An aspartate on a helix of the target, followed closely by a methionine and a leucine, gave this site a negative charge right beside a hydrophobic patch. The target was the CD59 glycoprotein (isoform X1) of Notolabrus celidotus, and the binder was a nanobody.

Target sequence: MSQTGLSEVFLLATAEKLTTEKTDWGKCSALDCHRCVSKKAGGPCELTVETCNPEKGACAAARFLRAPFGQYQKCMRLEDCEMLQTNSFININCCTEDMCNSF

Starting nanobody: QVQLAESGGGLVQPGGSLRLSCSASGGTSNIFRMGWYRQAPGKQRELVASIYTDSGGTTNYADSVKGRFTISRDNVEKRVYLEMNNLKPEDTAVYYCNALDLFDEYWGQGTQVTVSS

The two are predicted to dock like this:
Amino acid sequence: MSQTGLSEVFLLATAEKLTTEKTDWGKCSALDCHRCVSKKAGGPCELTVETCNPEKGACAAARFLRAPFGQYQKCMRLEDCEMLQTNSFININCCTEDMCNSF
Amino acid sequence: QVQLAESGGGLVQPGGSLRLSCSASGGTSNIFRMGWYRQAPGKQRELVASIYTDSGGTTNYADSVKGRFTISRDNVEKRVYLEMNNLKPEDTAVYYCNALDLFDEYWGQGTQVTVSS
């Protein structure tokens, strides 16, 4: 499966007819995300593009809420990103469209 | 710096069982997920099982191992286990312990599991 999926509108098949399954997809290729990692406030990072491994279905943008106030933008598994949304030491946004992880 | 140490790999016949162990040491207080990946020769590394450390211990498994493998943890020592039952030749791989903290991902050196008649 290419990372970003194929979308189809699934219709119930009636007892007498098969309906065409159709999904809308915005992209057939791997998810691309902003990539920048800074382990402290004001730390340098070169903003680049990361093409995600298939298991990483999200782009993350995160800022730490305690010293040294690091931040990152990177590919992440959606479940991991969503787990971090409940953590009080990090403010993290999770999204699933190309390059969506801007601050 | 987190360090991961695996043990428990070996040679076993099909249908057999193994238990892998991984311990984490160093700055482990921010680890939120531990787990196991595997890599067979010529293939990409794949997730086998994972467990989150900050809630009810939610687990995830690759479809190919569901019902045969069980991941569990011991939070006192930041240790995870992978119980592997009904092993098959396709389970042959190097198994790597993996940990995620809030910022970084860590890997063990790997332990070989070989399932062969």

All structures and binding changes described here were computed, and none was checked by measurement. Residues are numbered sequentially along each chain, not by an antibody scheme.

At the start, that aspartate, the target's Asp80, was met by the binder's Phe32 and Arg33 in CDR1 and Tyr52 in CDR2. The binder's CDR3 lay against the strands carrying the target's Phe64 and Tyr72. Each mutant was compared with the baseline, the best design up to that point.

## Phenylalanine 32 to tyrosine

The interaction between the target and the mutant with tyrosine in place of CDR1's Phe32 was predicted to be essentially unaffected. Both rings rested on the target's Asp80 and Leu84, so the added hydroxyl seemed to be tolerated without contributing anything. The baseline stayed as it was.

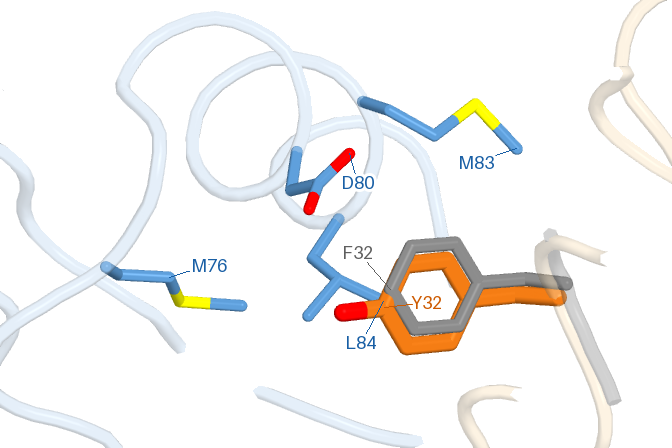
Phenylalanine 32 to tyrosine, with the old side chain gray, the new one orange and the target's Met76, Asp80, Met83 and Leu84 blue. Each close-up shows one of several predicted models, with close polar atoms joined by dashes; some don't hold up in repeat predictions, and the text doesn't count them.

## Serine 50 to aspartate, tyrosine 52 to methionine

This CDR2 double mutant showed a large loss in predicted affinity and was dropped. It could not be placed reliably on the target. Ser50 had made no lasting contact, whereas Tyr52 had hydrogen-bonded to the side chain and backbone of the target's Asp80 and leaned on Met83. Methionine lacks that hydroxyl, and the new aspartate added negative charge facing an acidic helix; either could have been responsible.

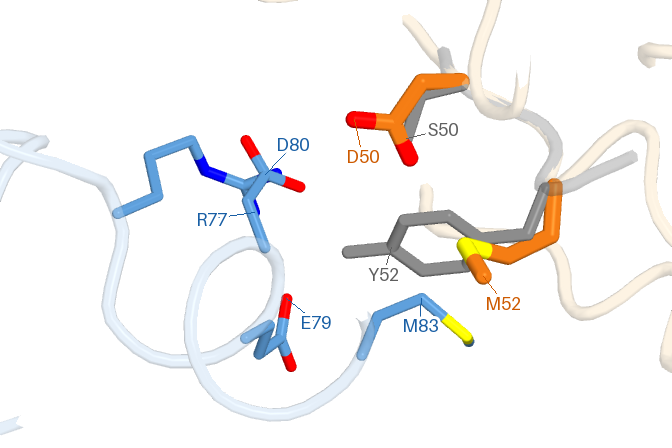
Serine 50 to aspartate and tyrosine 52 to methionine, laid onto the baseline pose by the target's Arg77, Glu79, Asp80 and Met83.

## Serine 55 to aspartate

Predicted affinity following this CDR2 mutation turned out about the same, and it was not kept. Neither serine nor aspartate engaged the target steadily, which probably explains why the charge mattered so little. The binder's Phe32 picked up a contact with the target's Met83, to no evident advantage.

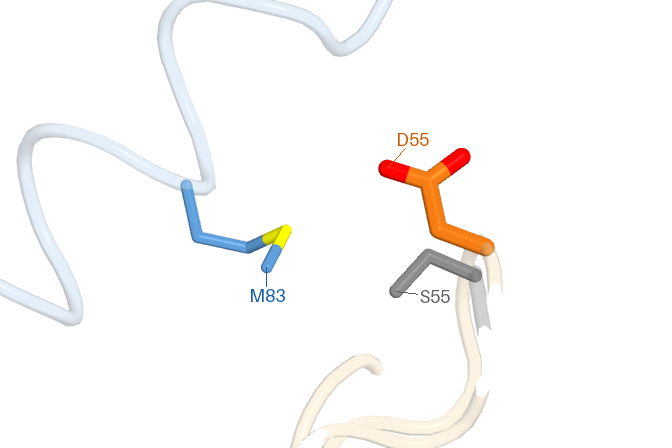
Serine 55 to aspartate, shown with the target's Met83.

## Phenylalanine 32 to histidine

The modelled interaction suffered badly with histidine at this CDR1 position, and the mutant was discarded. Where phenylalanine had covered the target's Asp80 and Leu84, there was now no dependable binding arrangement. Since tyrosine had been tolerated, the likely problem was that histidine's smaller, more polar ring made a poor partner for the leucine.

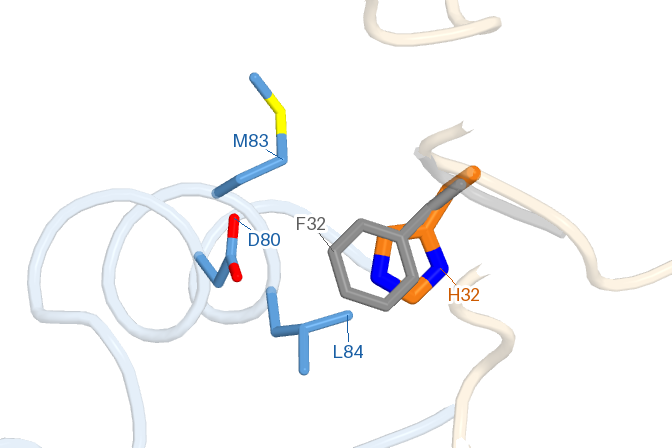
Phenylalanine 32 to histidine, overlaid on the baseline pose with the target's Asp80, Met83 and Leu84.

## Leucine 100 to lysine

This CDR3 mutant showed no real change in computed affinity, so the baseline stood. Leucine had only grazed the target's Asp80, and lysine formed a salt bridge with it. The binder's Arg33 already paired with that aspartate, and the cost of stripping water from another charge may have cancelled the attraction.

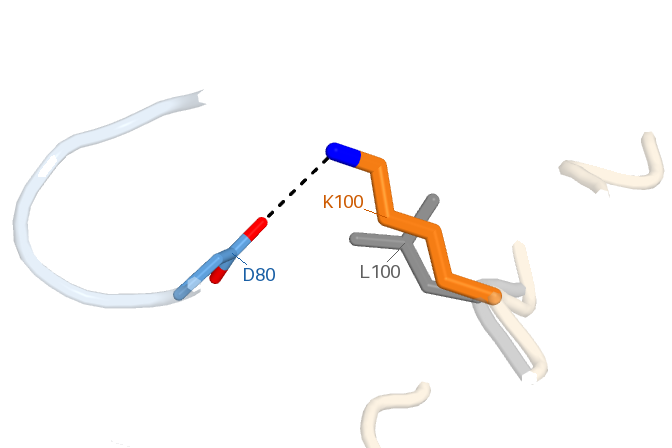
Leucine 100 to lysine beside the target's Asp80.

## Leucine 102 to phenylalanine

Predicted affinity following this CDR3 mutation turned out higher, and the mutant became the baseline. Leucine had packed against the target's Phe64 and made a backbone hydrogen bond to Tyr72. Phenylalanine kept both and also reached the target's Leu84 and Ile90. The broader ring appeared to fill a hydrophobic space between strands and helix that leucine had only partly occupied.

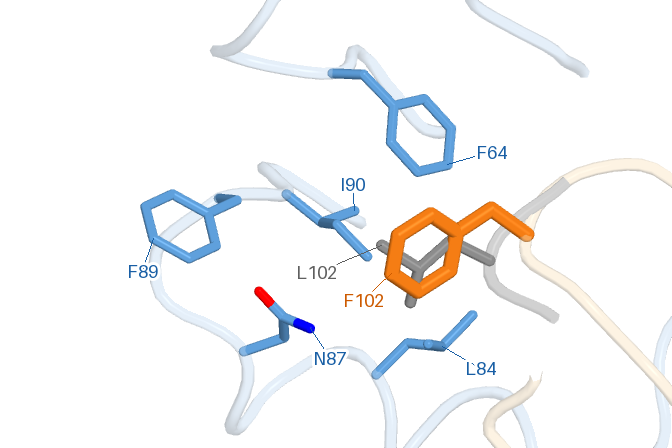
Leucine 102 to phenylalanine among the target's Phe64, Leu84, Asn87, Phe89 and Ile90.

## Serine 29 to phenylalanine, aspartate 54 to asparagine

The interaction was predicted to be little affected by this pair, and neither mutation was retained. Position 29 in CDR1 had no stable contact before or after. In CDR2, asparagine sat against the target's Met83 as aspartate had, suggesting that this contact needed no charge. The binder's Tyr52 lost a hydrogen bond to the backbone of the target's Glu79 without apparent cost.

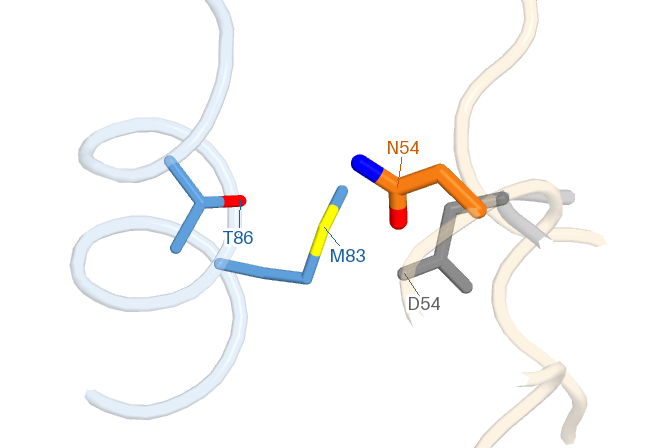
Aspartate 54 to asparagine near the target's Met83 and Thr86.

## Leucine 100 to valine, phenylalanine 103 to tyrosine

This CDR3 double mutant showed a gain in predicted affinity, and both mutations entered the baseline. Valine, like leucine, only brushed the target's Asp80. Tyrosine kept the ring's contacts with the target's Val37, Lys39, Phe64 and Tyr72, gave up Gly70, and made a backbone hydrogen bond to Lys74, one also seen in the starting design.

Elsewhere, the binder's Arg33 settled against the target's Arg77, its Asn60 hydrogen-bonded to Glu79, and its Glu105 formed a salt bridge with Lys56, while its Tyr52 lost the bond to Glu79's backbone. The gain may have come from a small reseating of the whole interface, and neither mutation could be credited alone.

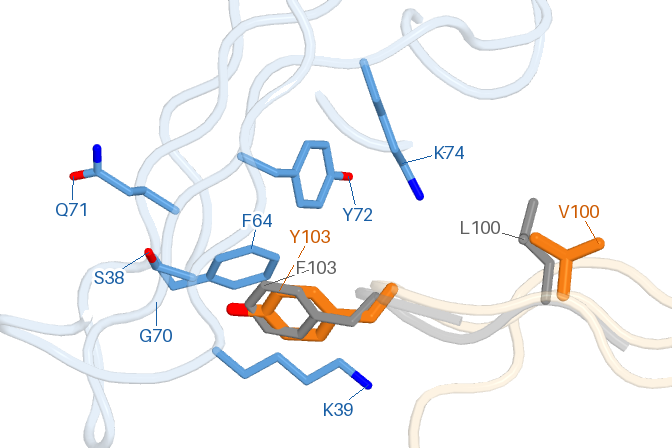
Leucine 100 to valine and phenylalanine 103 to tyrosine, with target residues including Lys39, Phe64, Tyr72 and Lys74.

## Tyrosine 52 to tryptophan, phenylalanine 102 to valine

Computed affinity following these mutations turned out far lower, and both were rejected. Tryptophan in CDR2 still touched the target's Glu79 and Met83 but lost tyrosine's packing and hydrogen bonds with Asp80. Valine in CDR3 held Phe64 and Leu84 but fell short of Ile90. The binder's Arg33 also stopped packing on Asp80, and its framework Tyr37 let go of the target's Glu55. With contacts lost in several places, the blame could not be apportioned.

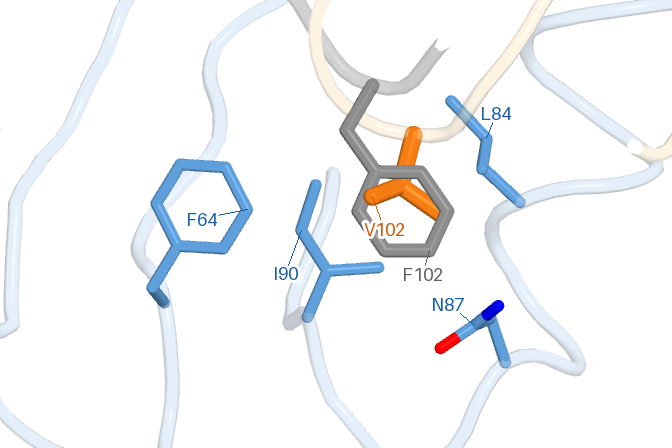
Phenylalanine 102 to valine against the target's Phe64, Leu84, Asn87 and Ile90.

## Tyrosine 103 to leucine

The predicted interaction suffered with leucine at this CDR3 position, so tyrosine stayed. Leucine preserved the contacts with the target's Lys39, Phe64 and Tyr72 and the backbone bond to Lys74, but missed Val37. A new contact between the binder's Phe102 and the target's Asn87 did not compensate. A flat ring probably covered this strand surface better than a shorter, branched chain.

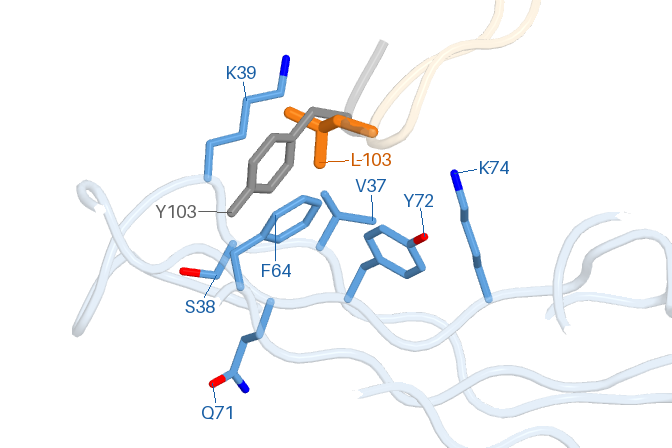
Tyrosine 103 to leucine, with target residues including Val37, Lys39, Phe64 and Tyr72.

## Threonine 58 to tryptophan, valine 100 to phenylalanine

This mutant showed a large loss in modelled affinity and was set aside. In CDR2, threonine had skimmed the target's Glu79, and tryptophan lay against Met83 instead. In CDR3, phenylalanine made as little contact with Asp80 as valine had. The binder's Tyr37 lost its packing on the target's Glu55. The added bulk may have caused strain, but these contacts did not explain so large a drop.

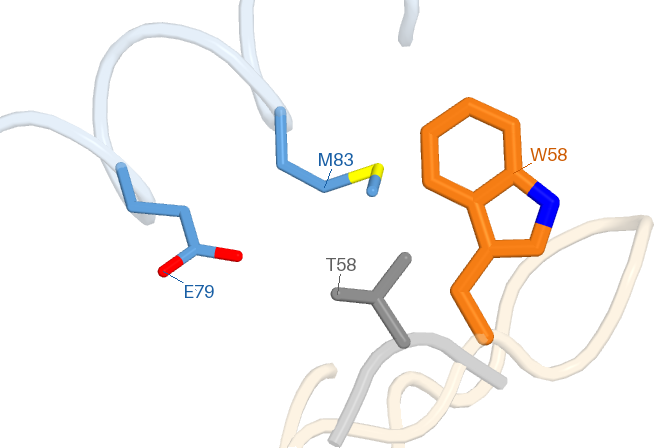
Threonine 58 to tryptophan near the target's Glu79 and Met83.

## Phenylalanine 32 to leucine, phenylalanine 102 to glycine

Predicted affinity following this pair turned out much lower, leaving the baseline in place. Leucine in CDR1 kept the target's Asp80 and Leu84 but lost Met83. Glycine in CDR3 retained only the backbone bond to Tyr72, uncovering Phe64, Leu84 and Ile90, and the binder's Asn60 lost its bond to the target's Glu79. The vacated hydrophobic space was a plausible cause, though leucine may have contributed.

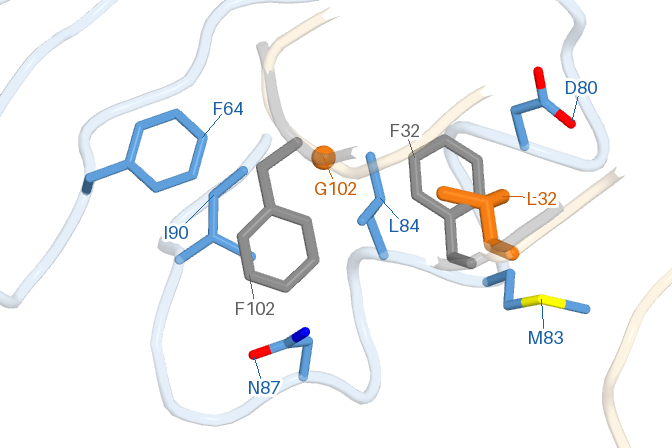
Phenylalanine 32 to leucine and phenylalanine 102 to glycine, with target residues including Phe64, Met83, Leu84 and Ile90.

## Phenylalanine 32 to tyrosine, arginine 33 to histidine

The computed interaction suffered severely in this CDR1 double mutant, which was not pursued. No trustworthy complex emerged. Arginine had formed a salt bridge with the target's Asp80, despite lying close to the like-charged Arg77. Tyrosine at 32 had been harmless in the starting design, so suspicion fell on histidine, which is shorter than arginine and mostly uncharged.

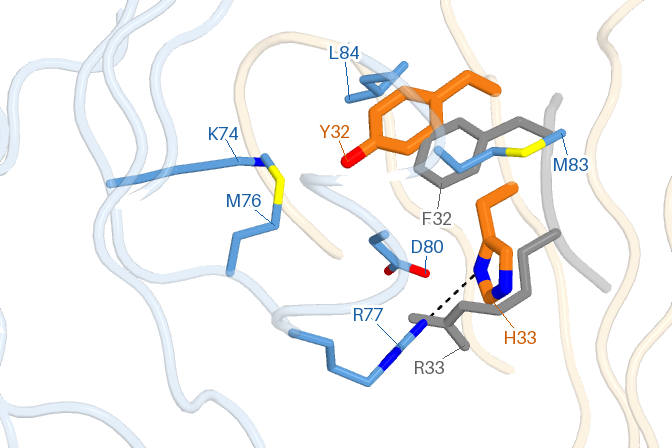
Phenylalanine 32 to tyrosine and arginine 33 to histidine, with target residues including Arg77, Asp80, Met83 and Leu84.

## Arginine 33 to tyrosine, serine 55 to tyrosine

This mutant showed a steep loss in predicted affinity and was also dropped. Its position on the target was uncertain. Ser55 in CDR2 had held no regular contact, whereas replacing Arg33 in CDR1 again removed the salt bridge to the target's Asp80. That was the likelier cause, although a bulky residue at 55 was never tested alone.

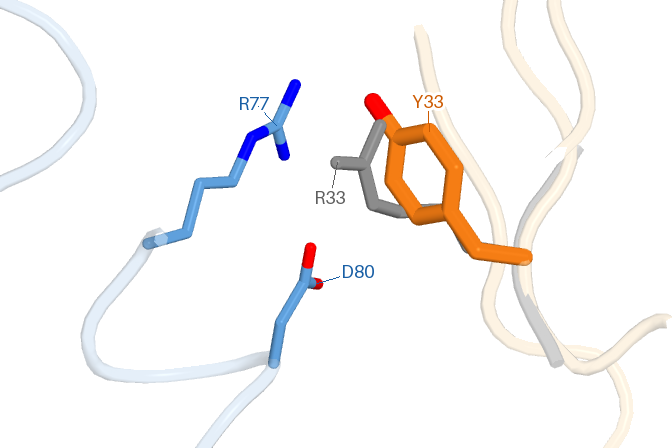
Arginine 33 to tyrosine, placed on the baseline pose beside the target's Arg77 and Asp80.

## Phenylalanine 102 to isoleucine

Modelled affinity following this CDR3 mutation turned out lower, and phenylalanine remained. Isoleucine kept the target's Phe64 and Leu84 and the backbone bond to Tyr72, but touched Phe89 instead of Ile90. The binder's Tyr103 slipped off the target's Val37 and Lys39, and its Asn60 lost Glu79. Hydrophobicity alone seemed insufficient: the ring's shape may also have helped seat the neighboring tyrosine.

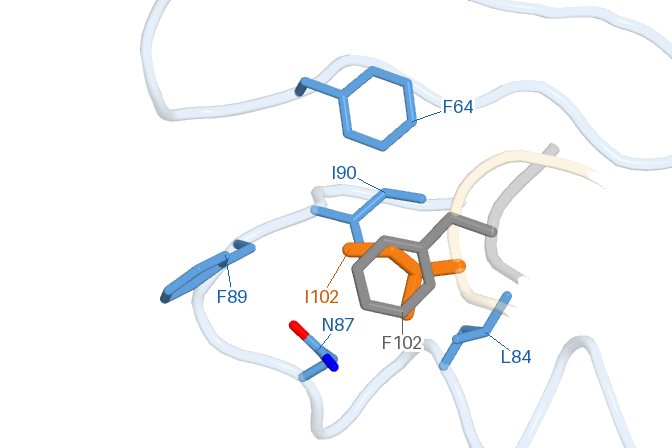
Phenylalanine 102 to isoleucine among the target's Phe64, Leu84, Asn87, Phe89 and Ile90.

## Phenylalanine 32 to asparagine, tyrosine 52 to phenylalanine

The interaction was predicted to suffer greatly, and neither mutation went forward. The mutant yielded no credible docked structure. Asparagine removed the CDR1 ring that had covered the target's Asp80, Met83 and Leu84, while phenylalanine removed the CDR2 hydroxyl available to bond with Asp80. Because polar histidine at 32 had caused a similar loss by itself, this result could not establish the hydroxyl's value.

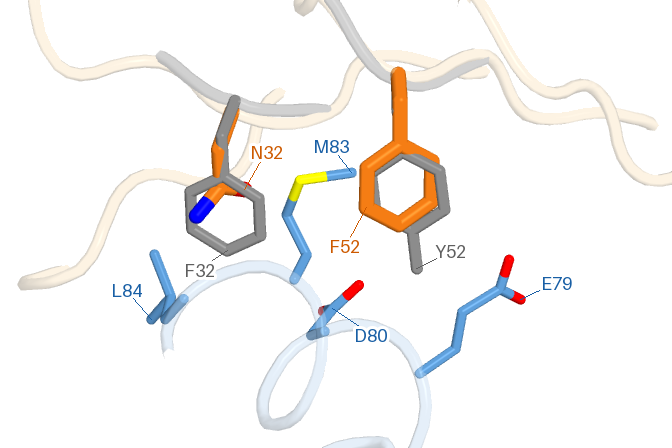
Phenylalanine 32 to asparagine and tyrosine 52 to phenylalanine, superimposed on the baseline pose with the target's Glu79, Asp80, Met83 and Leu84.

## Phenylalanine 102 to leucine, tyrosine 103 to phenylalanine

This mutant, which restored two starting CDR3 residues, showed a loss in computed affinity and was not adopted. Leucine kept the target's Phe64 but gave up Leu84 and Ile90. Phenylalanine at 103 held all of tyrosine's contacts and added the target's Gly70 and Gln71. The loss was consistent with the earlier single mutation at 102 and left the worth of the hydroxyl at 103 unresolved.

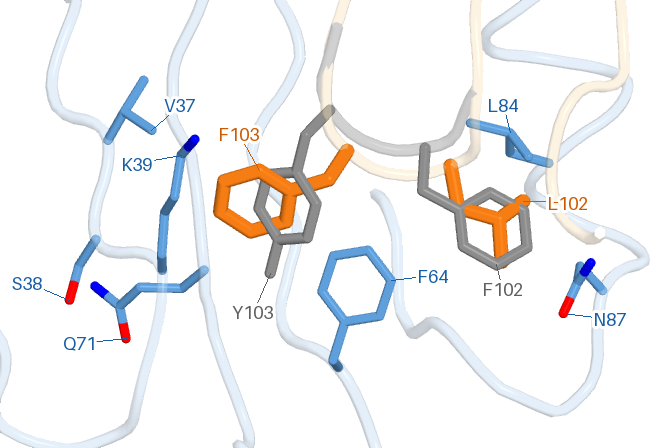
Phenylalanine 102 to leucine and tyrosine 103 to phenylalanine, with target residues including Val37, Phe64, Gln71 and Leu84.

## Tyrosine 103 to isoleucine, glutamate 105 to aspartate

Predicted affinity following these CDR3 mutations turned out lower, and the baseline held. Isoleucine, like leucine before it, missed the target's Val37. The shorter aspartate scarcely reached the target's Lys56, losing glutamate's salt bridge. The binder's Phe102 also came off the target's Ile90, and its Tyr37 stopped packing on Glu55. Either mutation could have accounted for the decline.

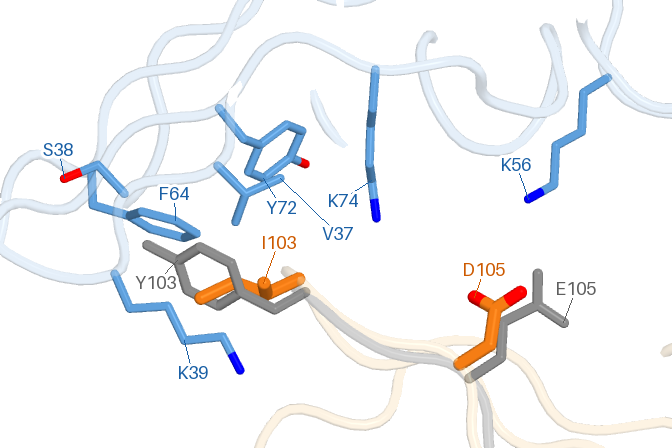
Tyrosine 103 to isoleucine and glutamate 105 to aspartate, with target residues including Val37, Lys39, Lys56 and Phe64.

## The resulting design

The best design carried leucine 100 to valine, leucine 102 to phenylalanine and phenylalanine 103 to tyrosine. It was predicted to bind far better than the starting nanobody, with a confidently modelled interface.

Final nanobody: QVQLAESGGGLVQPGGSLRLSCSASGGTSNIFRMGWYRQAPGKQRELVASIYTDSGGTTNYADSVKGRFTISRDNVEKRVYLEMNNLKPEDTAVYYCNAVDFYDEYWGQGTQVTVSS

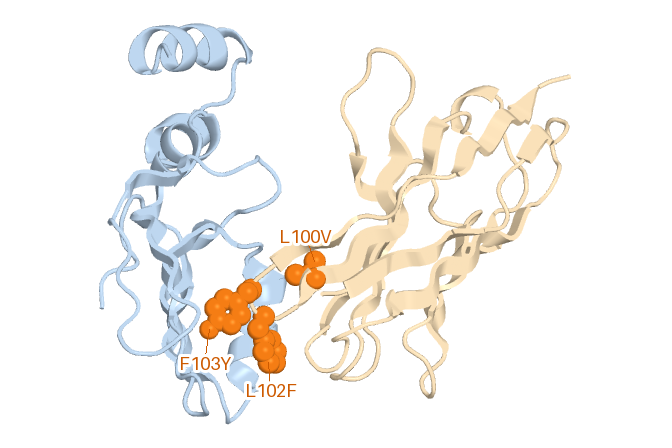
The final complex, with the target pale blue, the binder pale orange and the side chains that differ from the start as orange spheres.

On the target's helix, the predictions favored surrounding Asp80 with a large aromatic ring at binder position 32 (phenylalanine or tyrosine), arginine at 33 for the salt bridge, and tyrosine at 52 for hydrogen bonding. The evidence for the latter two came only from double mutants.

On the strands, they favored adjacent rings in CDR3: phenylalanine at 102, spanning the target's Phe64, Leu84 and Ile90, and an aromatic at 103, tyrosine in the best design, reaching Val37. Around these, the binder's Asp104 and Glu105 paired with the target's Lys39 and Lys56, and its framework Tyr37 and Asn60 added hydrogen bonds, though none of these was tested alone.

The predictions argued against small polar residues at 32, aliphatic replacements at 102 or 103, loss of the charge at 33 and, less certainly, added bulk at 58 and 100 together. An extra salt bridge from position 100 brought no predicted benefit. The clearest single gain came from filling the hydrophobic space at 102 while leaving the contacts around the target's Asp80 intact.